# Mutational analysis of a minibinder against a fungal dienelactone hydrolase domain

The site posed a mixed chemical problem: a β-strand whose backbone offered hydrogen bonds lay among aliphatic and aromatic side chains, bordered by polar loops and charged residues. A binder had to cover the apolar surface without burying polar groups unpaired. The target was a dienelactone hydrolase domain-containing protein from Agaricomycotina, and the binder was a 63-residue design with one strand and two helices.

Target sequence: MPDFLHGKPWPEDNFPPKTDQDKQKLQEFFGTTANVGDRLAELKSVASSLKSEGYTHISLYGFCWGGKVATVAAGEKDLFKSVAIVHPAMLDVKDVDGIDVPFGFYPSKDEPSDTVKEFQEALSKKAFADKNDYKHYEKMHHGWAAARADLKDPENKKAFEDVYGRLATFFGPNNQ

Starting binder: VVLFYGPAGADAAARLADLLRRLIEGVLADPADDSPEARENAREMERIILDAVRREIERLRRQ

Predicted complex (target, then binder):
Amino acid sequence: MPDFLHGKPWPEDNFPPKTDQDKQKLQEFFGTTANVGDRLAELKSVASSLKSEGYTHISLYGFCWGGKVATVAAGEKDLFKSVAIVHPAMLDVKDVDGIDVPFGFYPSKDEPSDTVKEFQEALSKKAFADKNDYKHYEKMHHGWAAARADLKDPENKKAFEDVYGRLATFFGPNNQ
Amino acid sequence: VVLFYGPAGADAAARLADLLRRLIEGVLADPADDSPEARENAREMERIILDAVRREIERLRRQ
């Protein structure tokens, strides 16, 4: 059930997952590498429907596995105004070749360091690089900015505040 | 994945208000559990996101 495309929450009565089967369903909810094409097709369908309704200024935020889908989606012509990803899964420098809009990039310590550096270097060469934003949260674990963030930990709370401040500042001017 | 958008013809502030709603929905789509601690954590996340977006809306309106 890919409700993440509509921004709707996972049903409260089925969270947290208590069995291996429920954990598998949660993984499928966020998608995997094997499902990136399907999630991209769903995303394009939703975005096209929004455009037909007159919503022409669409931006996209993805985290974890959704970060991979969002990264690939950033290459779709005329579909999105800007895209940002936070602690992405399956980071691949080759995906930057397709990125065609302002891009916010907020990796954690758990993405491969060399891949992070190469990804950002490639982004910095884009014609729109002055509209991009980047911060490597080198002390933060994967998931630090999502539902599993630990706001009792002062470092996680500070980083959570920082990245959502950056996201707001990035998207404000880049959704025109 | 979170999409955000505003009504047709909406200015930057209106689009950021939609961003607020979508970020809250997206971040809370996969809650850790339903304990009192997890609910308090979720409320704090919501407050932080609200504050961040509200500050940016105020900044844009001063330009």
């Amino acid at each position: 059930m890919p409700d993440f495309l509509h921004g709707k929450p996972w049903p409260e009565d089925n969270f947290p997952p208590k069995t291996d089967q429920d954990k598998q369903k949660l993984q499928e909810f966020f998608g995997t590498t094997a499902n990136v094409g399907d999630r991209l097709a769903e995303l394009k369908s939703v975005a096209s429907s929004l455009k037909s309704e007159g919503y022409t200024h669409i931006s996209l935020y993805g985290f974890c596995w959704g970060g991979k889908v969002a990264t690939v989606a950033a290459g779709e012509k005329d579909l999105f105004k800007s895209v940002a990803i936070v602690h992405p899964a399956m980071l691949d420098v080759k995906d930057v070749d397709g990125i065609d809009v302002p891009f916010g990039f907020y990796p954690s310590k758990d993405e491969p360091s060399d891949t992070v550096k190469e990804f950002q270097e490639a982004l910095s060469k884009k014609a729109f690089a002055d509209k991009n934003d980047y911060k490597h949260y080198e002390k933060m674990h994967h998931g630090w900015a999502a539902a599993r963030a630990d706001l009792k930990d002062p470092e996680n709370k500070k980083a959570f505040e920082d990245v959502y401040g950056r996201l707001a500042t990035f998207f404000g001017p880049n959704n025109q | 994945v979170v999409l955000f958008y505003g009504p047709a013809g909406a200015d930057a502030a209106a689009r950021l208000a939609d961003l607020l709603r979508r970020l809250i929905e997206g971040v809370l789509a996969d809650p850790a559990d339903d304990s009192p601690e997890a609910r308090e954590n979720a409320r704090e996340m919501e407050r932080i996101i609200l504050d961040a977006v509200r500050r940016e809306i105020e900044r844009l309106r001063r330009q």

All structures and binding effects described here, however plausible, were computed rather than measured. Every mutant carried two mutations in the binder and was compared with the template, meaning the best design up to that point.

## p.Ala32Glu and p.Ala52Gly

The pairing of p.Ala32Glu with p.Ala52Gly was computed to be unfavorable. In the template, loop residue Ala32 grazed target Ala147, and Ala52 in the second helix rested against target Tyr164. Glycine removes that methyl group and tends to destabilize helices, which may have contributed. The mutant could not be placed reliably, and the template was kept.

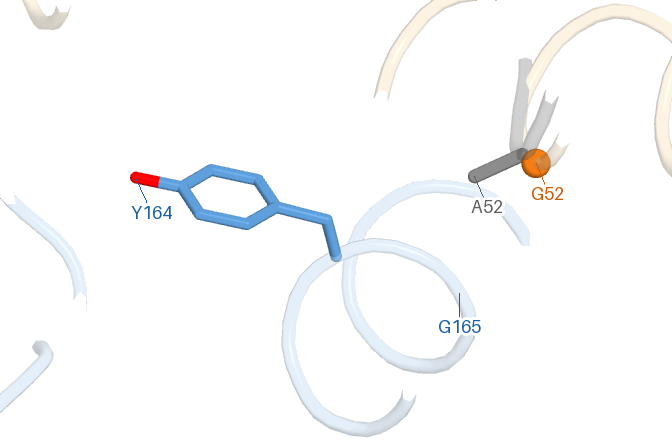
The p.Ala52Gly site near target Tyr164 and Gly165, with the old side chain in gray, the new one in orange and target residues in blue. Only one of the repeated predictions is pictured each time, with dashes for its possible hydrogen bonds; a bond that most other predictions lack is treated as absent in the text.

## p.Leu16Ala and p.Ile48Glu

Combining p.Leu16Ala and p.Ile48Glu produced a large predicted loss. Leu16 in the first helix had covered target Gly172, while Ile48 in the second lay against target Phe160 and Glu161. No dependable pose emerged. Plausibly, alanine left a gap, and glutamate put a charge beside an aromatic ring and another carboxylate.

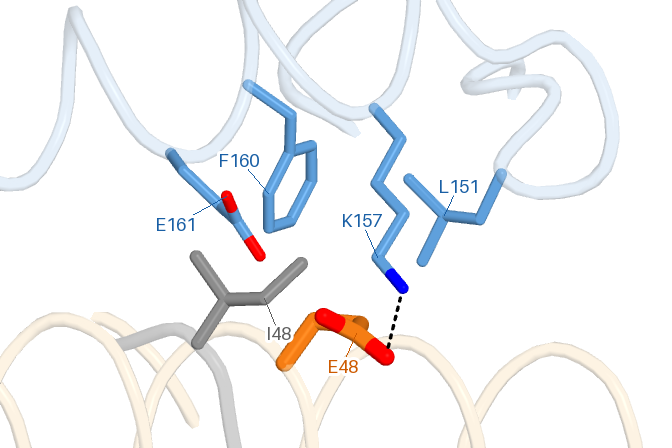
The p.Ile48Glu site with target Leu151, Lys157, Phe160 and Glu161.

## p.Val1Phe and p.Glu25Asp

The mutant carrying p.Val1Phe and p.Glu25Asp was predicted to be neutral, so the template stood. At the binder's N-terminus, phenylalanine retained the contacts of valine with target Leu43, Leu60 and Val69 but lost those with target Phe4 and Gly66. The apolar pocket apparently accepted a ring without rewarding it. Neither acid at position 25, in the first helix, engaged the target consistently.

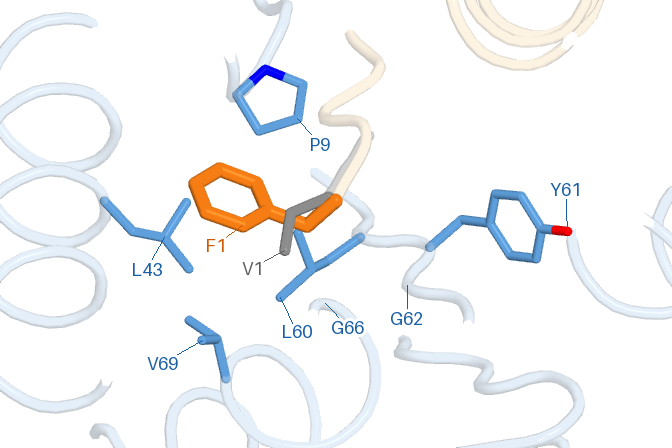
The p.Val1Phe site among target Leu43, Leu60, Gly66 and Val69.

## p.Leu16Gly and p.Glu44Gln

With p.Leu16Gly and p.Glu44Gln, the modelled interface deteriorated. Glycine removed the side chain that had covered target Gly172. Glu44, in the second helix, had leaned on target Leu151 and formed a salt bridge with target Lys157, which uncharged glutamine cannot reproduce. The mutant's placement was uncertain, and the two effects could not be separated.

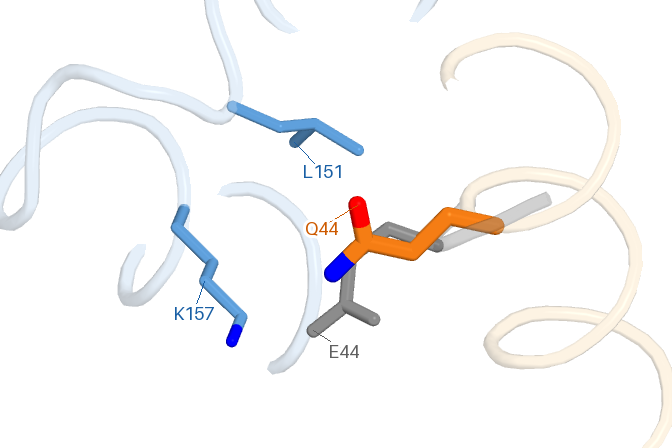
The p.Glu44Gln site beside target Leu151 and Lys157.

## p.Leu3Ala and p.Ile49Met

The p.Leu3Ala and p.Ile49Met mutant underperformed in silico. Leu3 had projected from the binder's strand into a hydrophobic cluster of target Leu43, Val46, Leu60 and Phe80. Ile49, in the second helix, had met target Phe160 and Tyr164. No reliable complex was obtained, but alanine probably underfilled the cluster, and flexible methionine may have fitted the rings less snugly.

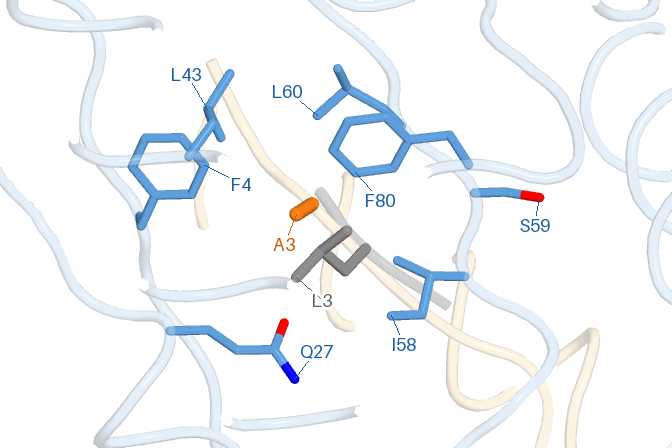
The p.Leu3Ala site with target Leu43, Ile58, Leu60 and Phe80.

## p.Ala8Val and p.Leu23Ala

Together, p.Ala8Val and p.Leu23Ala left the modelled interface about as good as before and were not adopted. Valine in the loop after the strand touched target Gly54, as alanine had. Shortening Leu23 in the first helix preserved contact with target Tyr61 but gave up target Tyr164. Binder Leu28 newly reached target Ala146, which may have compensated.

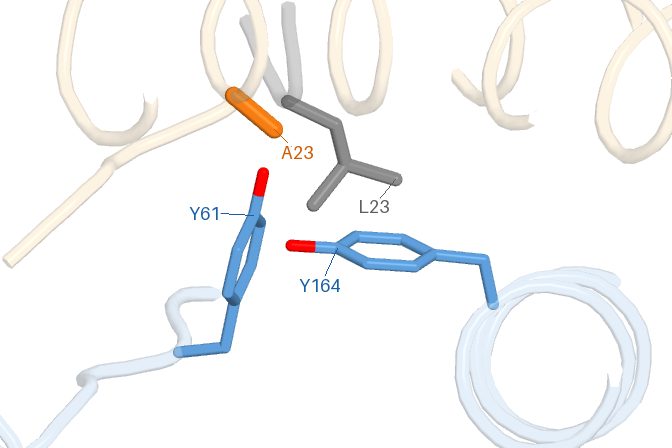
The p.Leu23Ala site next to target Tyr61 and Tyr164.

## p.Ala8Glu and p.Glu44Ala

Neither a gain nor a loss was predicted for p.Ala8Glu with p.Glu44Ala, and the template remained. Glu8 only brushed target Gly54 and Tyr55. Ala44 gave up the salt bridge to target Lys157 and scarcely reached target Leu151. The bridge therefore appeared dispensable, suggesting that the earlier loss with p.Glu44Gln owed more to the accompanying p.Leu16Gly.

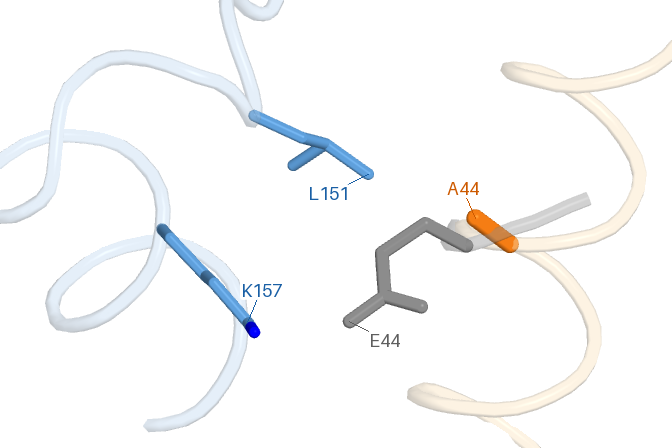
The p.Glu44Ala site beside target Leu151 and Lys157.

## p.Asn41Leu and p.Glu56His

The combination of p.Asn41Leu and p.Glu56His was predicted to be strongly deleterious. Both positions lay in the second helix. Asn41 had hydrogen-bonded to the backbone of target Ala149 and Leu151, which a leucine side chain cannot do. Glu56 had rested on target Ala168 and Thr169 and hydrogen-bonded to the latter. Either polar contact could have mattered, but the mutant yielded no trustworthy pose.

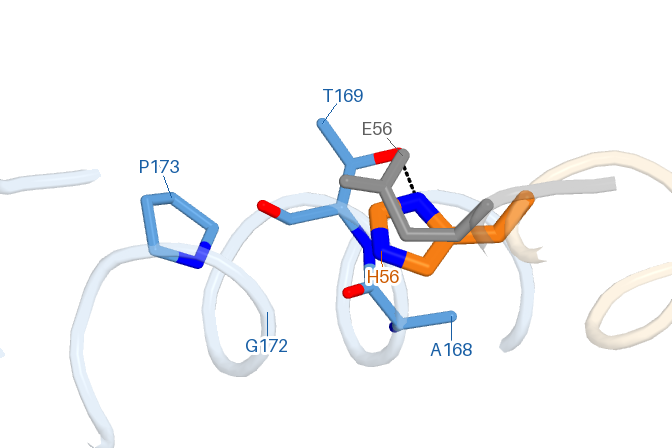
The p.Glu56His site near target Ala168, Thr169, Gly172 and Pro173.

## p.Val1Leu and p.Asp30Phe

Introducing p.Val1Leu and p.Asp30Phe was computed to be neutral, leaving the template unchanged. Leu1 kept target Leu43, Leu60 and Gly66 as neighbors and exchanged target Phe4 and Val69 for Ala70, again suggesting a pocket tolerant of different apolar shapes. In the loop between the helices, Asp30 had touched target Phe15, whereas Phe30 merely skimmed target Ala147.

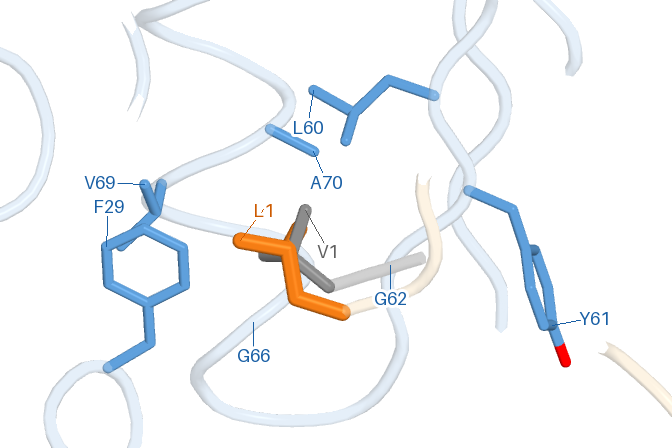
The p.Val1Leu site among target Leu60, Gly66, Val69 and Ala70.

## p.Asn41Leu and p.Glu56Lys

Pairing p.Asn41Leu with p.Glu56Lys gave a predicted loss. Leucine again removed the amide that bonded to the target backbone, and lysine reversed the charge beside target Thr169. The complex could not be modelled with confidence. The shared p.Asn41Leu was a plausible cause of both this loss and the larger one with histidine, although Glu56 was replaced each time too.

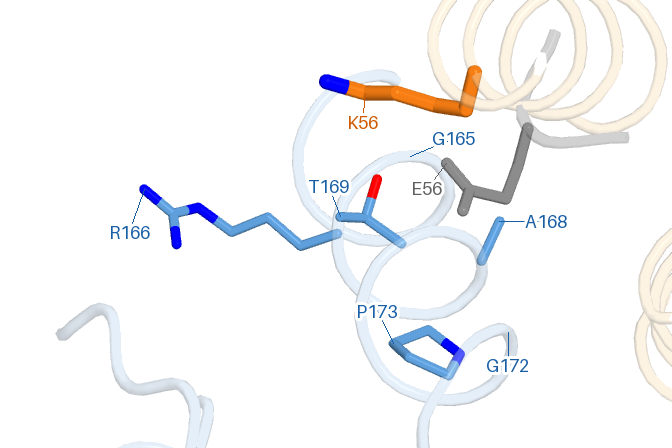
The p.Glu56Lys site near target Arg166, Ala168 and Thr169.

## p.Ala8Ser and p.Asp34Tyr

The mutant with p.Ala8Ser and p.Asp34Tyr underperformed by a wide margin in silico. Ala8 had touched target Gly54, loop residue Asp34 had no persistent partner, and the mutant's pose was unresolved. The contacts did not explain the result. Since position 8 had tolerated valine and glutamate, a disturbance of the binder's own loop by Tyr34 was one possibility.

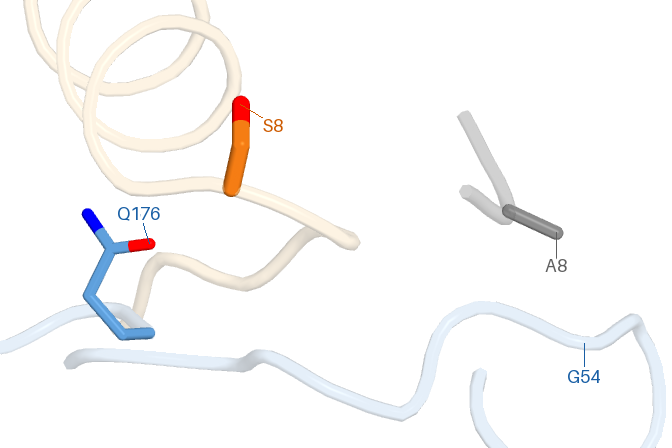
The p.Ala8Ser site near target Gly54 and Gln176, with the mutant laid onto the template's pose.

## p.Tyr5Asp and p.Gly6Ile

The adjacent strand mutations p.Tyr5Asp and p.Gly6Ile were computed to be unfavorable. Tyr5 had lain against target Leu50, Tyr55 and Ile58, while Gly6 made only glancing contact with target Tyr55 and His57. No secure pose was found. A small, charged aspartate was probably a poor match for the apolar patch, though bulky isoleucine may also have interfered.

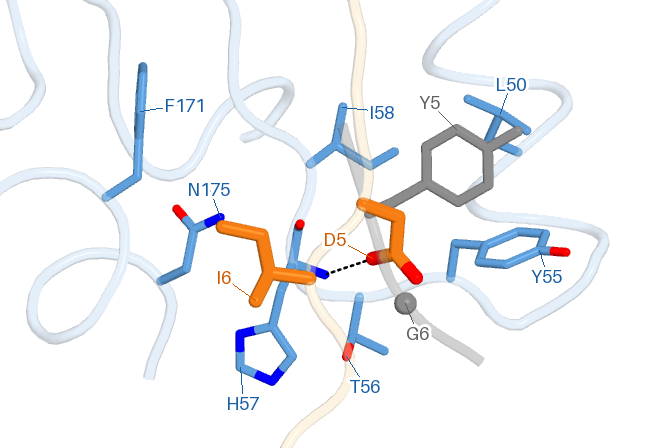
The p.Tyr5Asp and p.Gly6Ile sites with target Leu50, Tyr55, His57 and Ile58.

## p.Gly6Thr and p.Arg15Ser

With p.Gly6Thr and p.Arg15Ser, the modelled interface improved, and this mutant became the template. Where glycine had hardly engaged, Thr6 formed main-chain hydrogen bonds with target Thr56 and His57 and also bonded to target Asn175. In the first helix, Arg15 had lain against target His57 and Asn175 and bonded to the latter's backbone; Ser15 hydrogen-bonded to target Asn175 and Gln176.

Binder Pro7 also settled on target Tyr55, and binder Ala8 gained a backbone hydrogen bond to target Thr56. Threonine favors β-structure and may have extended the strand pairing, with the smaller serine making room, but neither mutation was tested alone.

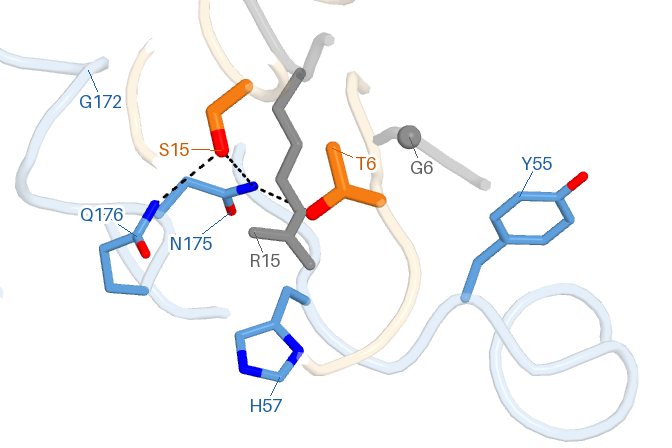
The p.Arg15Ser and p.Gly6Thr sites with target His57, Asn175 and Gln176.

## p.Ala32Pro and p.Ala52Val

Adding p.Ala32Pro and p.Ala52Val brought a large predicted gain, and both were carried forward in the new template. Pro32 rested on target Ala147, where alanine had made no lasting contact, and may have stiffened the loop. Val52 kept target Tyr164 and also reached target Glu161, presumably filling space that alanine left open.

Elsewhere, binder Leu3 gained target Ile58 and binder Phe4 gained target Tyr61, while binder Glu56 lost its hydrogen bond to target Thr169. The earlier loss with glutamate and glycine at positions 32 and 52 was consistent with a preference for compact apolar side chains, though the positions always changed together.

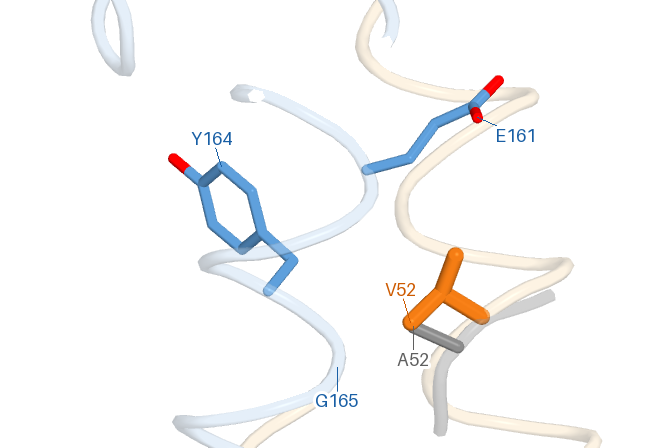
The p.Ala52Val site with target Glu161, Tyr164 and Gly165.

## p.Phe4His and p.Asn41Gln

The pair p.Phe4His and p.Asn41Gln was predicted to be markedly deleterious. In the strand, His4 preserved the main-chain bond and contact with target Ser59 but lost phenylalanine's packing against target Tyr61, Phe171 and Asn175. Gln41 still bonded to the backbone of target Ala149 and added Ala147, but left target Leu151. Binder Thr6 also lost its bonds to target Thr56 and Asn175. The smaller, more polar ring probably suited the aromatic surroundings less well.

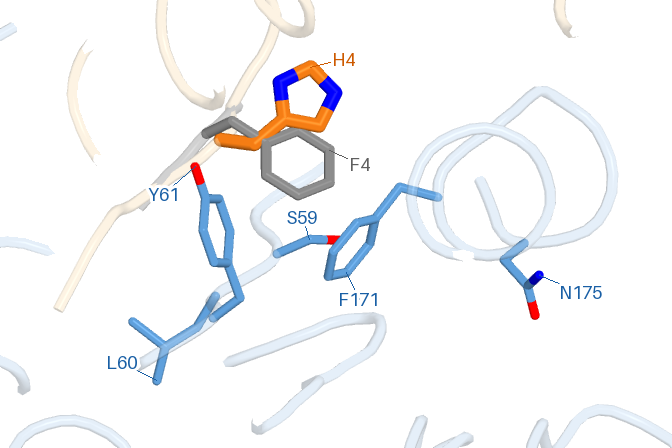
The p.Phe4His site among target Ser59, Tyr61, Phe171 and Asn175.

## p.Val27Ala and p.Asn41Gln

The modelled interface deteriorated sharply with p.Val27Ala and p.Asn41Gln. Ala27, in the first helix, touched target Tyr164, where the template's valine had no regular partner. Gln41 reproduced asparagine's contacts with target Ala149 and Leu151, so the local changes did not account for the loss. Binder Leu3 withdrew from target Val46 and Ile58, and binder Thr6 from target Asn175, possibly because the longer amide or a repacked core shifted the binder.

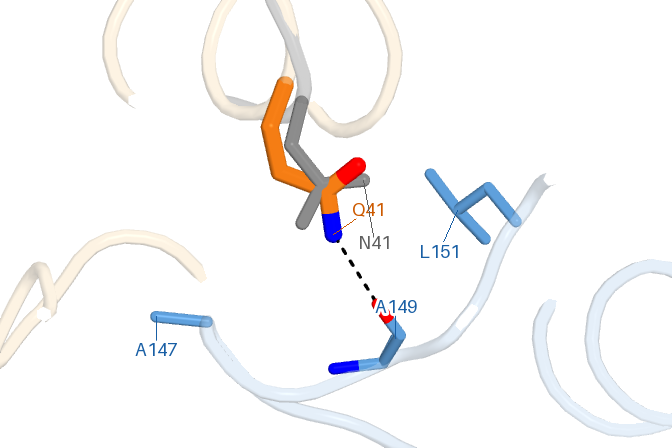
The p.Asn41Gln site with target Ala147, Ala149 and Leu151.

## p.Phe4Arg and p.Tyr5Glu

Introducing p.Phe4Arg and p.Tyr5Glu was computed to be highly unfavorable. Arg4 stayed paired with target Ser59 but lost target Tyr61, Phe171 and Asn175. Glu5 still touched target Leu50 and Tyr55 but no longer Ile58, and the bonds from binder Thr6 and Ala8 to target Thr56 disappeared. Placing charges on these largely apolar surfaces probably cost more than a new salt bridge between binder Glu37 and target Lys152 could repay.

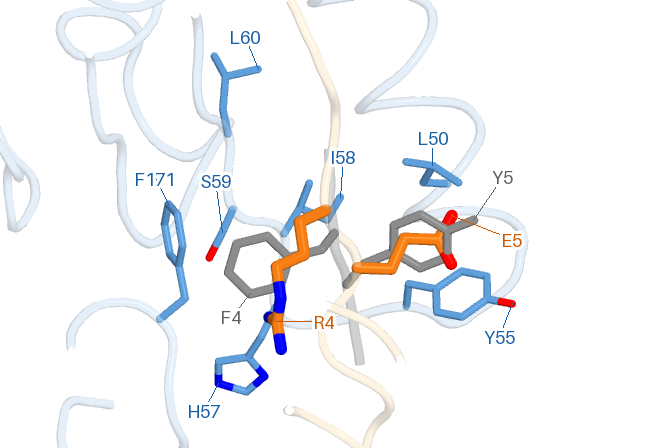
The p.Phe4Arg and p.Tyr5Glu sites with target Leu50, Tyr55, Ile58, Ser59 and Phe171.

## p.Phe4His and p.Asp18Arg

A large predicted loss followed p.Phe4His with p.Asp18Arg. His4 retained target Ser59, Phe171 and Asn175 and even hydrogen-bonded to Asn175, yet lost target Tyr61. Arg18, in the first helix, just reached target Tyr55, where aspartate had no steady partner. Every mutant replacing Phe4 had lost the Tyr61 contact and fared much worse, which implicated this position, although each carried a second mutation.

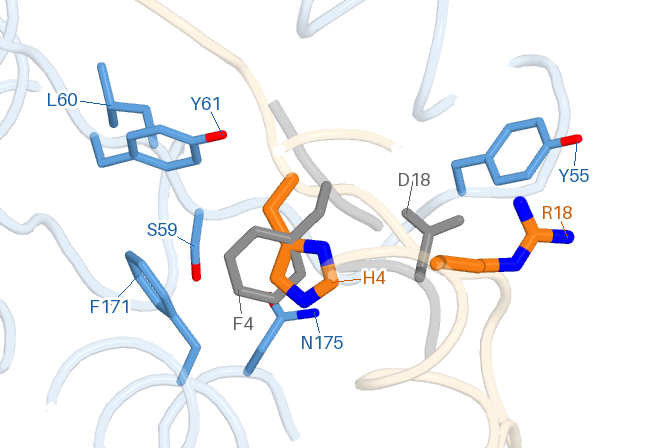
The p.Phe4His and p.Asp18Arg sites with target Tyr55, Ser59, Tyr61, Phe171 and Asn175.

## The resulting design

The best design carried p.Gly6Thr, p.Arg15Ser, p.Ala32Pro and p.Ala52Val. It far outperformed the starting binder in silico, and its interface was predicted with confidence.

Final binder: VVLFYTPAGADAAASLADLLRRLIEGVLADPPDDSPEARENAREMERIILDVVRREIERLRRQ

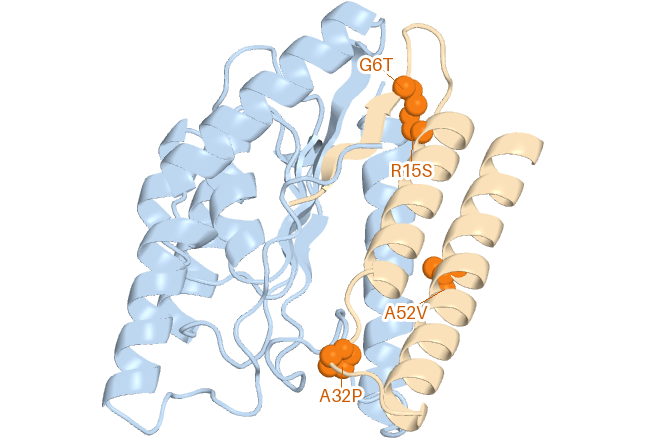
The whole final complex, with the target in pale blue, the binder in pale orange and side chains that differ from the start as orange spheres.

## What the predictions favored at this site

The predictions favored a binder strand paired with the target's backbone from Thr56 to Tyr61 and carrying hydrophobic side chains: binder Leu3 against target Leu43, Val46, Ile58 and Leu60, binder Phe4 against target Tyr61 and Phe171, and binder Tyr5 against target Leu50, Tyr55 and Ile58. Small hydroxyl-bearing residues at binder positions 6 and 15 suited the polar end near target Asn175.

On the helices, the models favored apolar Leu16 over target Gly172, and Ile48, Ile49 and Val52 along target Phe160, Glu161 and Tyr164. At target Ala147 to Leu151, they favored the binder's compact Pro32 and the short amide of Asn41. Binder position 1 accepted several apolar side chains, and the salt bridge from binder Glu44 appeared optional.

Predicted losses accompanied polar or charged residues at binder positions 4, 5 and 48, truncation at 3, 16 and 52, and both replacements tried at 41 and at 56. Because mutations always came in pairs, these preferences remained inferences rather than isolated effects.